Researcher: The target is the CdiI immunity protein domain-containing protein from Enterobacterales: MQKFNLLDQLIFGYFNQDYDLINDGEESMEGIIKLYKNRFMDWMLKDLIDEVDDFITAYGDGVEDEFEKRYGHDFSPELWETTALEFLMTVRRIASEK

The starting nanobody, numbered sequentially along its chain, is: QLQLVESGGGLVQAGGSLRLSCTASGSTIIMGWFRQGPGKEREFVASIIRKGGKTYYADSVKGRFTISRDNAKNTLYLQMNSLKSEDTAVYYCAANTKPRRENYFEHWGKGTRVTVSS

Backbone model:
């Protein structure tokens, strides 16, 4: 049983192949993450941060491979000129901002 | 509107070599080659991403074909060595200017014909 429901919602719901049509005109990685974050109450942002930390901890050096396995069909960090780890840290940073 | 123009196709004997080129009218984040042989569906051949130049190849061409790109010239290349009759196809340049899902390309050239004779 995978426990990354908030990450799954972000990636499959906001970073799918129609991402440039479904995000209210936002097409940038950070802008899209902010759109997603803005739907959260403050206590839900803690859960998102926890999921990022849990993903990184669960897979360690295997983060890039496991991220690609789970999400790579719909979202490839290298096409966004980033890495899975950098993407996850960006989600964490944005979720932490006021 | 992104435009892709292929060149370099022709007639070549089996065992021979050929180099294809494709010039894009602007910058792309990924470019690739597809081909369609007689009576067959279009199939992936190779692709290359802009950042870092990472390459991907279909199993049928690994070790024989080399994809490369010149980002300053917006030009994609395919070096085809050890050609076989099975490589006979129209070769299409494909590209995206935006991130898309794996193996999905929005922009296509008109193709260049490669014929490999015995």
């Amino acid at each position: 049983m995978q426990k990354f429901n908030l990450l799954d919602q972000l990636i499959f719901g906001y970073f799918n192949q129609d991402y440039d049509l479904i995000n209210d005109g936002e097409e940038s990685m950070e802008g899209i993450i902010k759109l997603y974050k803005n739907r959260f109450m403050d206590w839900m942002l803690k859960d998102l941060i926890d999921e990022v930390d849990d993903f990184i901890t669960a897979y360690g050096d295997g983060v890039e491979d496991e991220f690609e396995k789970r999400y790579g069909h719909d979202f490839s960090p290298e096409l966004w000129e980033t890495t899975a780890l950098e993407f996850l840290m960006t989600v964490r940073r944005i979720a932490s901002e006021k | 509107q992104l435009q892709l123009v292929e060149s370099g196709g022709g007639l070549v004997q089996a065992g021979g070599s050929l180099r294809l080129s494709c010039t894009a009218s602007g910058s792309t984040i990924i470019m690739g080659w597809f081909r369609q042989g007689p009576g067959k569906e279009r199939e992936f051949v190779a692709s290359i991403i802009r950042k870092g130049g990472k390459t991907y190849y279909a199993d049928s061409v690994k070790g024989r074909f080399t994809i490369s790109r010149d980002n300053a010239k917006n030009t994609l290349y395919l070096q085809m060595n050890s050609l076989k009759s099975e490589d006979t196809a129209v070769y299409y340049c494909a590209a995206n200017t935006k991130p898309r899902r794996e193996n999905y390309f929005e922009h296509w050239g008109k193709g260049t014909r490669v014929t490999v004779s015995s």

Modeller: All structures and binding outcomes here are computer predictions of the interface, not measurements.

Researcher: What does I29V+K98L+R101S+E102Q do to the nanobody?

Modeller: It is predicted to diminish binding greatly. In the starting design, our template, binder K98 forms salt bridges with target D20 and E27, and binder I29 rests on target L79. Leucine cannot keep those bridges, a plausible cost, but the mutant has no reliable pose to inspect.

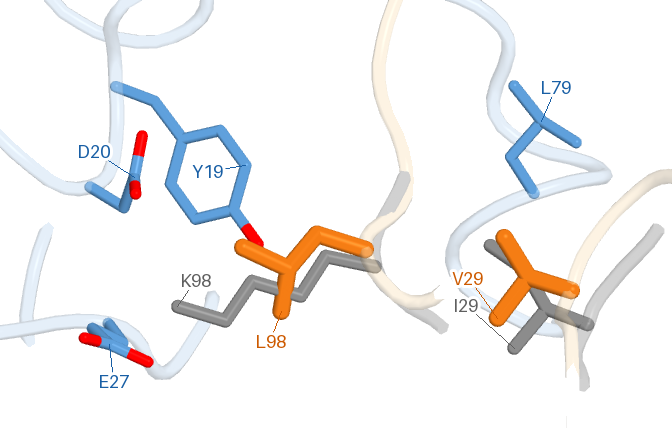
K98L and I29V are shown with target Y19, D20, E27 and L79, with old side chains gray, new ones orange and target residues blue. Dashes in these pictures mark polar contacts in a single prediction; some don't hold up in repeat predictions, and the text doesn't count them.

Researcher: And I30E+Y56R+P99Y+R100Y?

Modeller: The modelled interaction gets much weaker, with no clear placement. The template's P99 hydrogen-bonds through its backbone to target Y19 and nestles against target L79 and W80, while its R100 pairs with target D20. Tyrosines may spoil both the fit and the charge pairing.

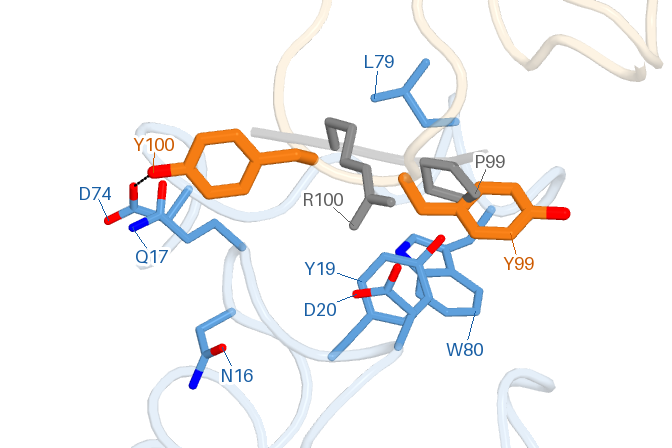
R100Y and P99Y appear with target Q17, Y19, D20, L79 and W80.

Researcher: What about Y104Q alone?

Modeller: That is predicted to be neutral, so the template stays. The tyrosine has no lasting contact, and glutamine only grazes target Q17. Binder R101 gains a salt bridge to target D74, without evident benefit.

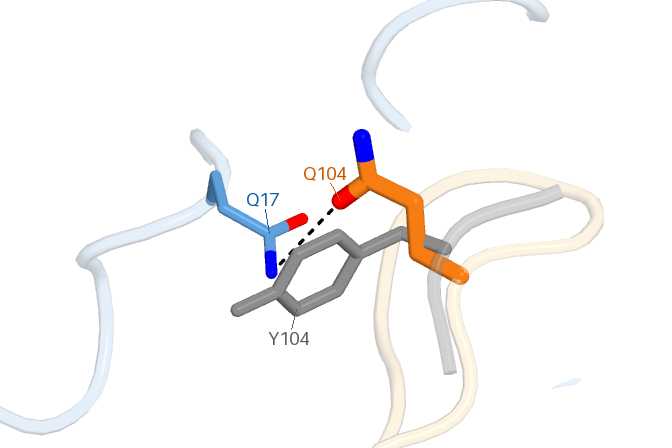
Y104Q is shown beside target Q17.

Researcher: How does K54H+K98W+R100D+E102Y fare?

Modeller: It is predicted to be strongly deleterious. Binder K54, K98 and R100 supply salt bridges to target E78, D20 and E27. The mutant's pose is uncertain, but removing those positive charges and adding aspartate probably suits this acidic surface poorly.

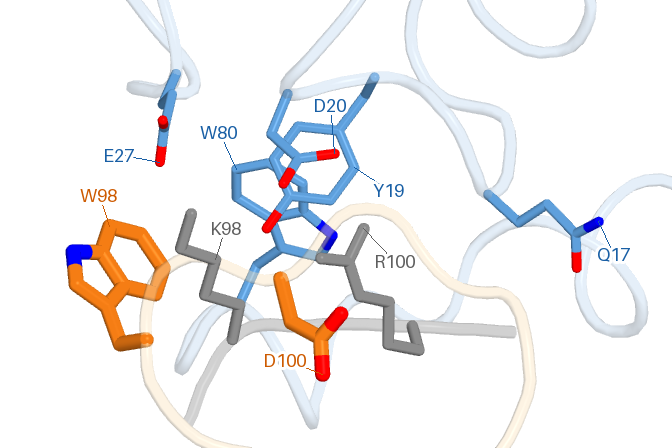
K98W and R100D are laid onto the template's pose near target Y19, D20 and E27.

Researcher: What happens with I49L?

Modeller: It is predicted to boost binding, and becomes the template. Isoleucine lies against target E78 and L79, whereas leucine keeps only E78. Binder P99 now also presses on target Y19, although binder E102 comes near the like-charged target E78. Leucine's different branching may let the neighbouring loop settle better.

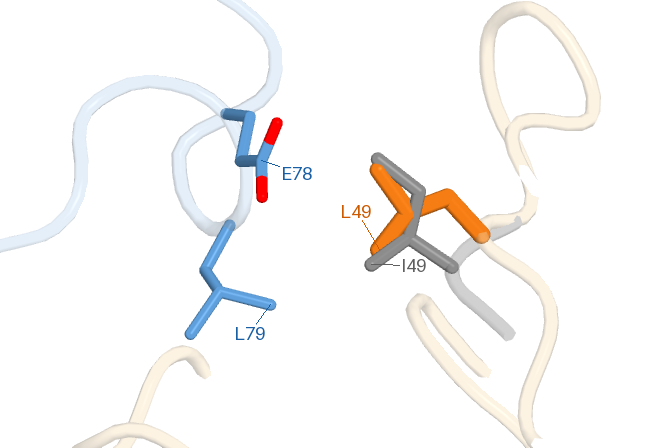
I49L is shown with target E78 and L79.

Researcher: From there, what about L49N+K54H+K98R+R100I?

Modeller: The modelled interaction weakens sharply, leaving no dependable pose. Position 98 stays positive, but the binder gives up the charges facing target E78 and D20 at 54 and 100, along with the leucine touching E78. Their separate effects are unknown.

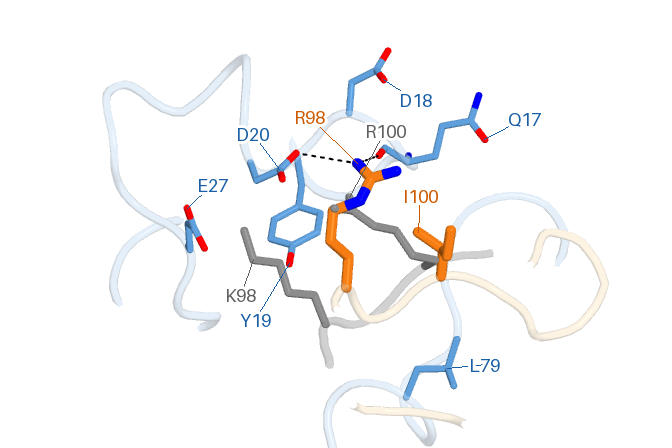
R100I and K98R appear with target Q17, D20 and E27.

Researcher: And K98H+P99M+R100H+R101T?

Modeller: This is predicted to diminish binding severely. It rewrites the binder stretch that engages target Q17, Y19, D20, E27, L79 and W80. No convincing arrangement emerges, perhaps because the loop loses both positive charge and proline's rigidity.

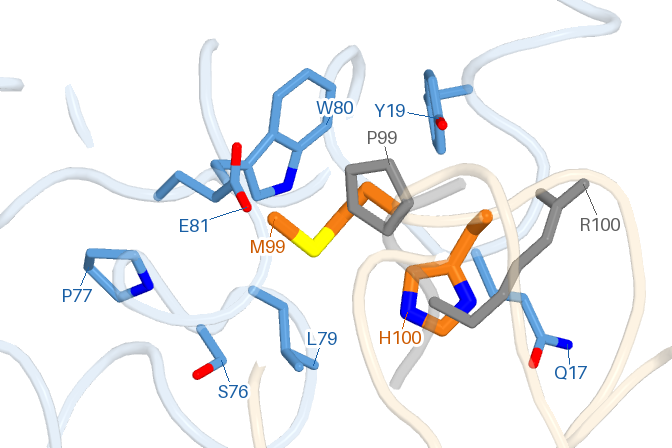
P99M and R100H are overlaid on the template's pose with target Q17, Y19, L79 and W80.

Researcher: What does F105A do?

Modeller: It is predicted to be deleterious. Neither side chain holds a target contact, yet binder R100 loses its hydrogen bond to the backbone of target Q17, and binder E102 leaves target E78. The effect may be indirect, through loop shape in this template.

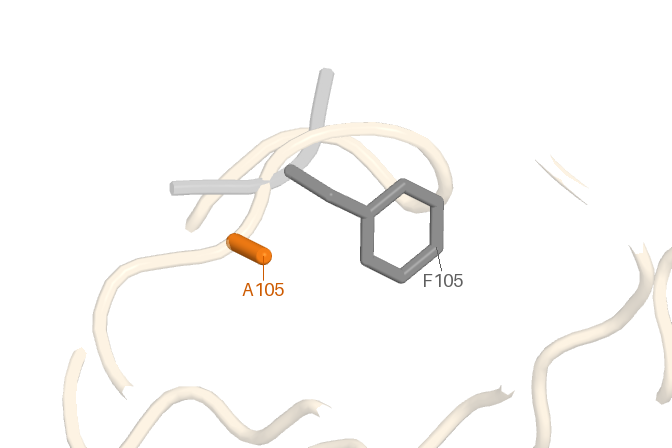
F105A is shown with no target residue close enough to draw.

Researcher: How about R50F+K51I+P99N+R101H?

Modeller: The modelled interaction becomes far weaker, and the nanobody cannot be placed reliably. In the template, binder R50 forms a salt bridge with target E81, and binder K51 hydrogen-bonds to that residue's backbone. Hydrophobic side chains can do neither, though replacing binder P99 and R101 may also matter.

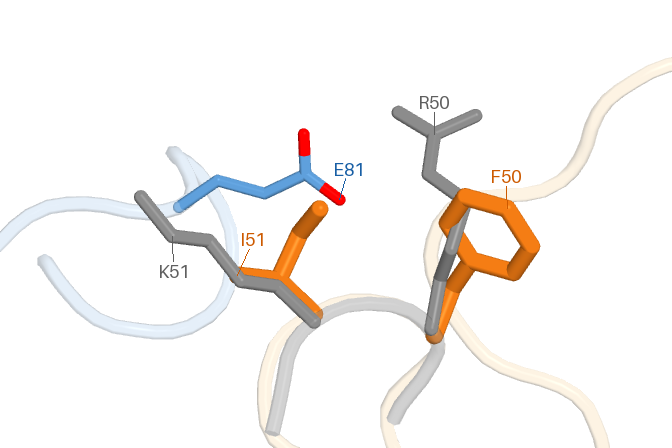
K51I and R50F are laid onto the template's pose beside target E81.

Researcher: What comes of I29L+I30N+Y104Q+F105A?

Modeller: The combination is predicted to be beneficial, and all four substitutions enter the template. Binder residue 29 shifts from target L79 to E81, while binder residue 30 still just brushes L79. Binder Q104 hydrogen-bonds to target Q17, and binder K51 and R101 gain backbone-mediated hydrogen bonds to target E81 and G72, respectively. Since Y104Q alone is predicted to be neutral and F105A deleterious, context seems important, and no single substitution earns the credit.

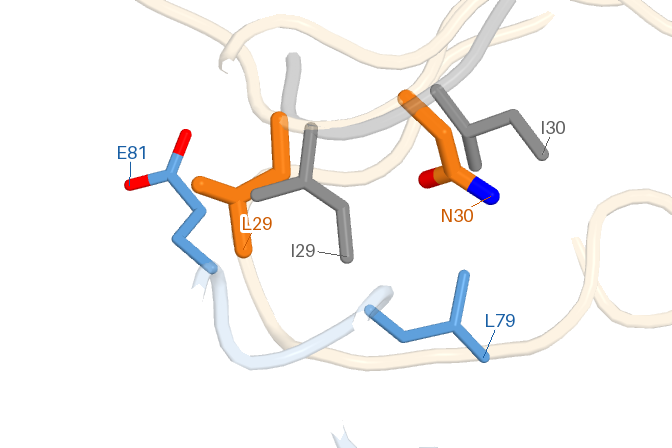
I29L and I30N are shown with target L79 and E81.

Researcher: And N103R?

Modeller: Predicted binding is essentially unchanged, so the template keeps its asparagine. Neither residue steadily engages the target, and binder Q104 loses its bond to target Q17. Extra positive charge without a partner seems to offer little here.

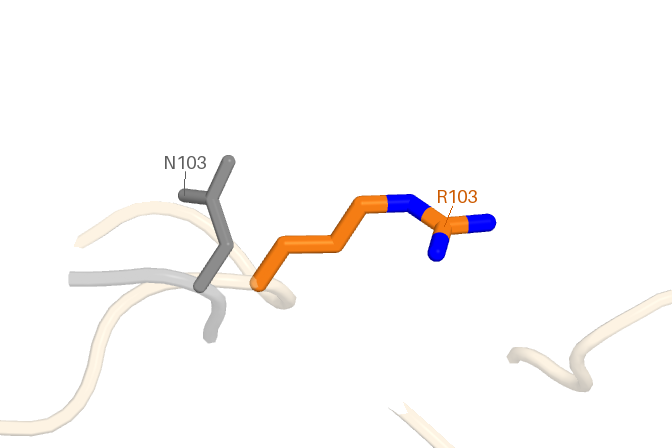
N103R is shown with no target residue within drawing range.

Researcher: What about N30R+E102I+Q104Y+E106D?

Modeller: It is predicted to be highly deleterious, with an unresolved pose. The template's N30 skims target L79 and its Q104 bonds to target Q17, while the other two lack steady contacts. Such sparse contacts do not explain so large a loss.

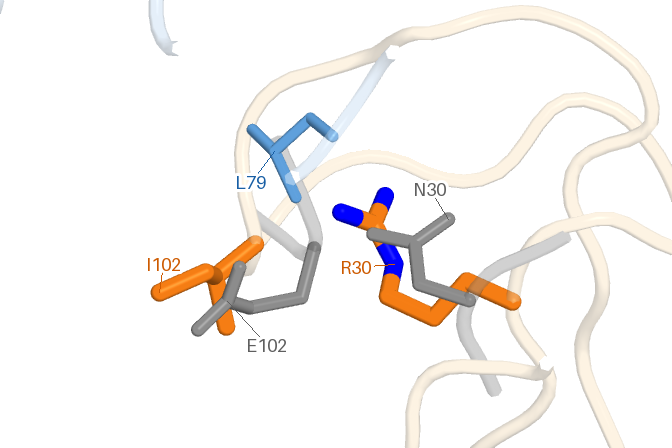
N30R and E102I appear with target L79.

Researcher: How does L29I+N30Q+Q104Y+A105F compare?

Modeller: The modelled interaction gets weaker. Binder residue 29 returns from target E81 to L79, which binder Q30 also leans on. Hydrogen bonds from binder K51, Y56, P99 and residue 104 disappear. New ones, from binder R100 and E102 to target Q17 and S76, apparently do not compensate.

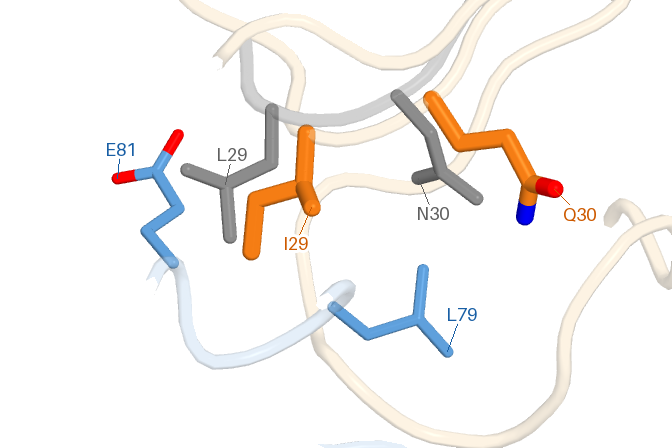
L29I and N30Q are shown with target L79 and E81.

Researcher: And L29Y+R50N+R100Y+R101K?

Modeller: That is predicted to diminish binding drastically, and no trustworthy pose remains. The replaced arginines provide salt bridges to target E81 and D20 and hydrogen bonds to the backbone of target G72 and H73. Lysine preserves one charge but may not reproduce arginine's bonding geometry.

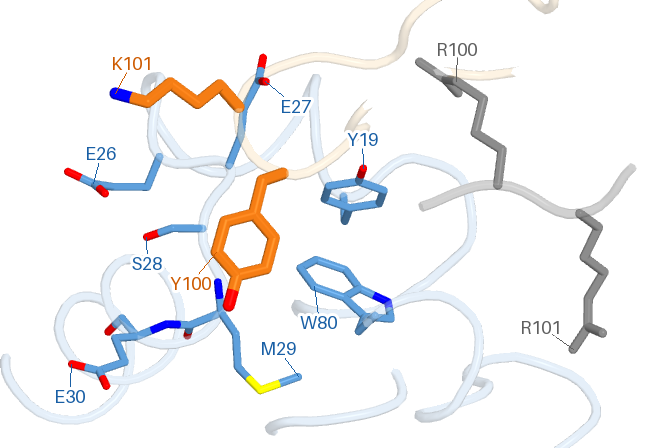
R101K and R100Y are overlaid on the template's pose with target Y19, E26, E27 and W80.

Researcher: What does N30R+E102I+Q104Y+A105F give?

Modeller: A much weaker modelled interaction. Binder I102 reaches target L79, but binder R30 and Y104 find no stable partner. Binder R101 loses its bond to the backbone of target G72 and lies against target Q17, suggesting an unhelpful rearrangement of the loop.

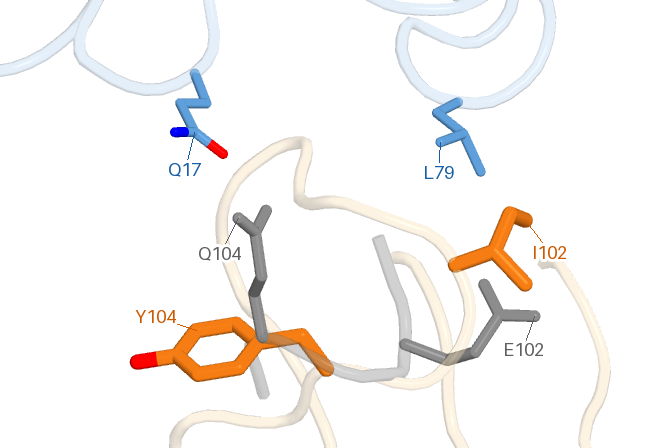
E102I and Q104Y appear with target Q17 and L79.

Researcher: What about E102I by itself?

Modeller: It is predicted to boost binding, and joins the template. Neither residue has a steady target contact, so contacts do not explain the gain. Removing a negative charge may ease the approach to an acidic surface. If so, the earlier losses with this glutamate replaced reflect the accompanying substitutions.

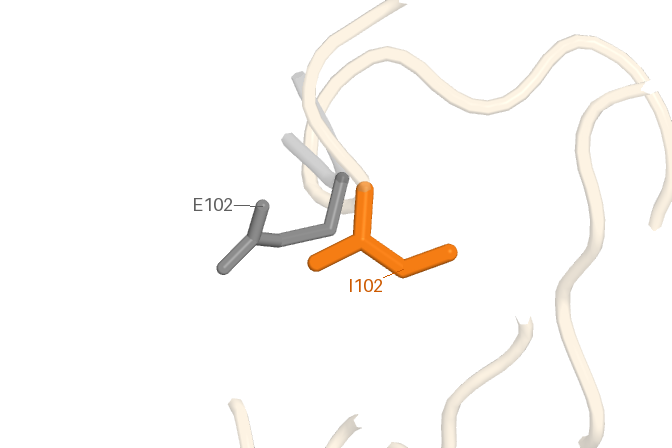
E102I is shown with no target residue near enough to include.

Researcher: And R50K+Y56F+K98Q+P99G?

Modeller: This is predicted to be very deleterious, with no settled pose. Phenylalanine lacks the hydroxyl that bonds to target E78, glutamine lacks the charge for target D20 and E27, and glycine lacks the ring that meets target Y19, L79 and W80. Any of these could contribute, as could lysine's shorter reach toward target E81.

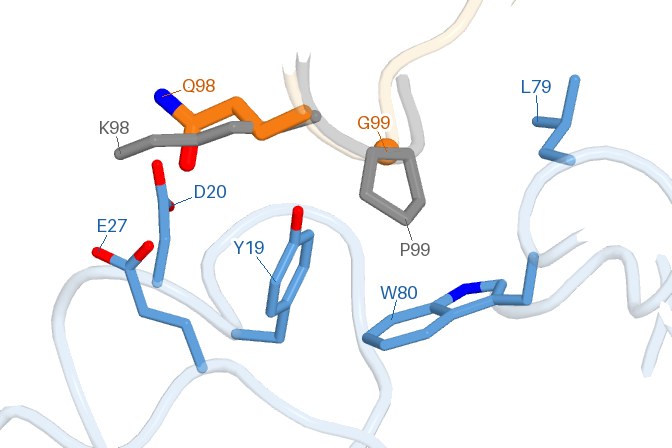
P99G and K98Q are laid onto the template's pose with target Y19, D20, E27, L79 and W80.

Researcher: How does L29I+N30L+Q104Y+E106P fare?

Modeller: The modelled interaction gets far weaker. Binder L30 contacts target L79, binder Y104 touches target Q17 and hydrogen-bonds to target D18, and a like charge near target D20 disappears. However, binder residue 29 leaves target E81, and binder P99 loses its backbone bond to target Y19. Those losses may outweigh the additions.

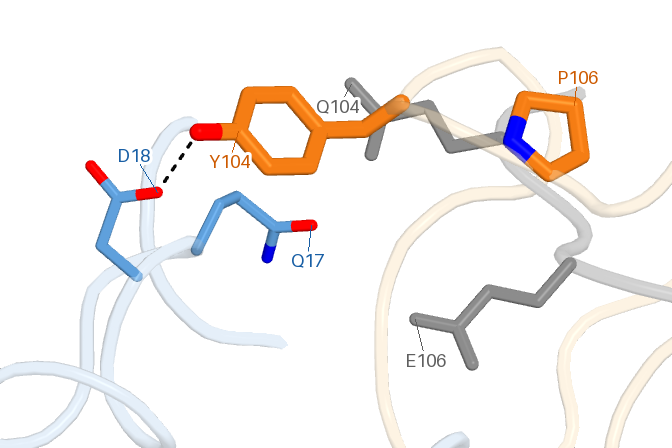
Q104Y and E106P are shown with target Q17 and D18.

Researcher: Which design is best overall?

Modeller: The one carrying I29L+I30N+I49L+E102I+Y104Q+F105A. Its predicted binding is far stronger than the starting design's, though confidence in its interface is moderate. Its sequence is: QLQLVESGGGLVQAGGSLRLSCTASGSTLNMGWFRQGPGKEREFVASILRKGGKTYYADSVKGRFTISRDNAKNTLYLQMNSLKSEDTAVYYCAANTKPRRINQAEHWGKGTRVTVSS

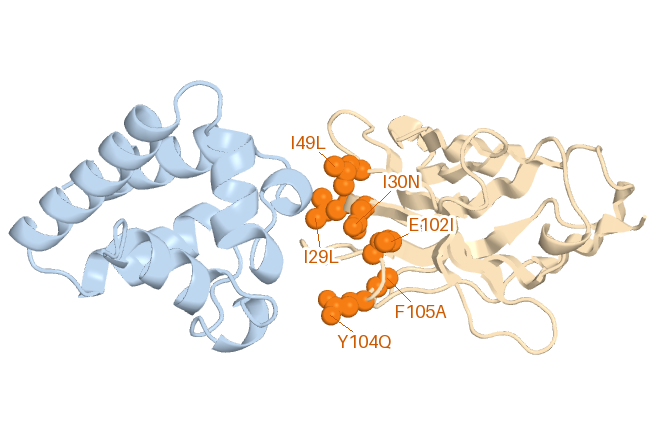
The whole final complex shows the target in pale blue and the binder in pale orange, with side chains that differ from the start as orange spheres.

Researcher: What does this target want from a binder?

Modeller: The predictions favor positive side chains facing its acidic residues: binder R50 at target E81, binder K54 at target E78, binder K98 at target D20 and E27, and binder R100 at target D20. They also favor proline at binder position 99 against target Y19, L79 and W80, with hydrogen bonds from binder K51, Y56 and R101. These positions only change in groups, so their individual importance is inferred.

Around that core, the predictions favor leucine at binder position 49 and isoleucine over glutamate at 102, with binder L29, N30, Q104 and A105 as a set. They argue against stripping the paired charges, replacing the proline, making F105A alone, or adding peripheral contacts at the expense of the backbone bond to target Y19.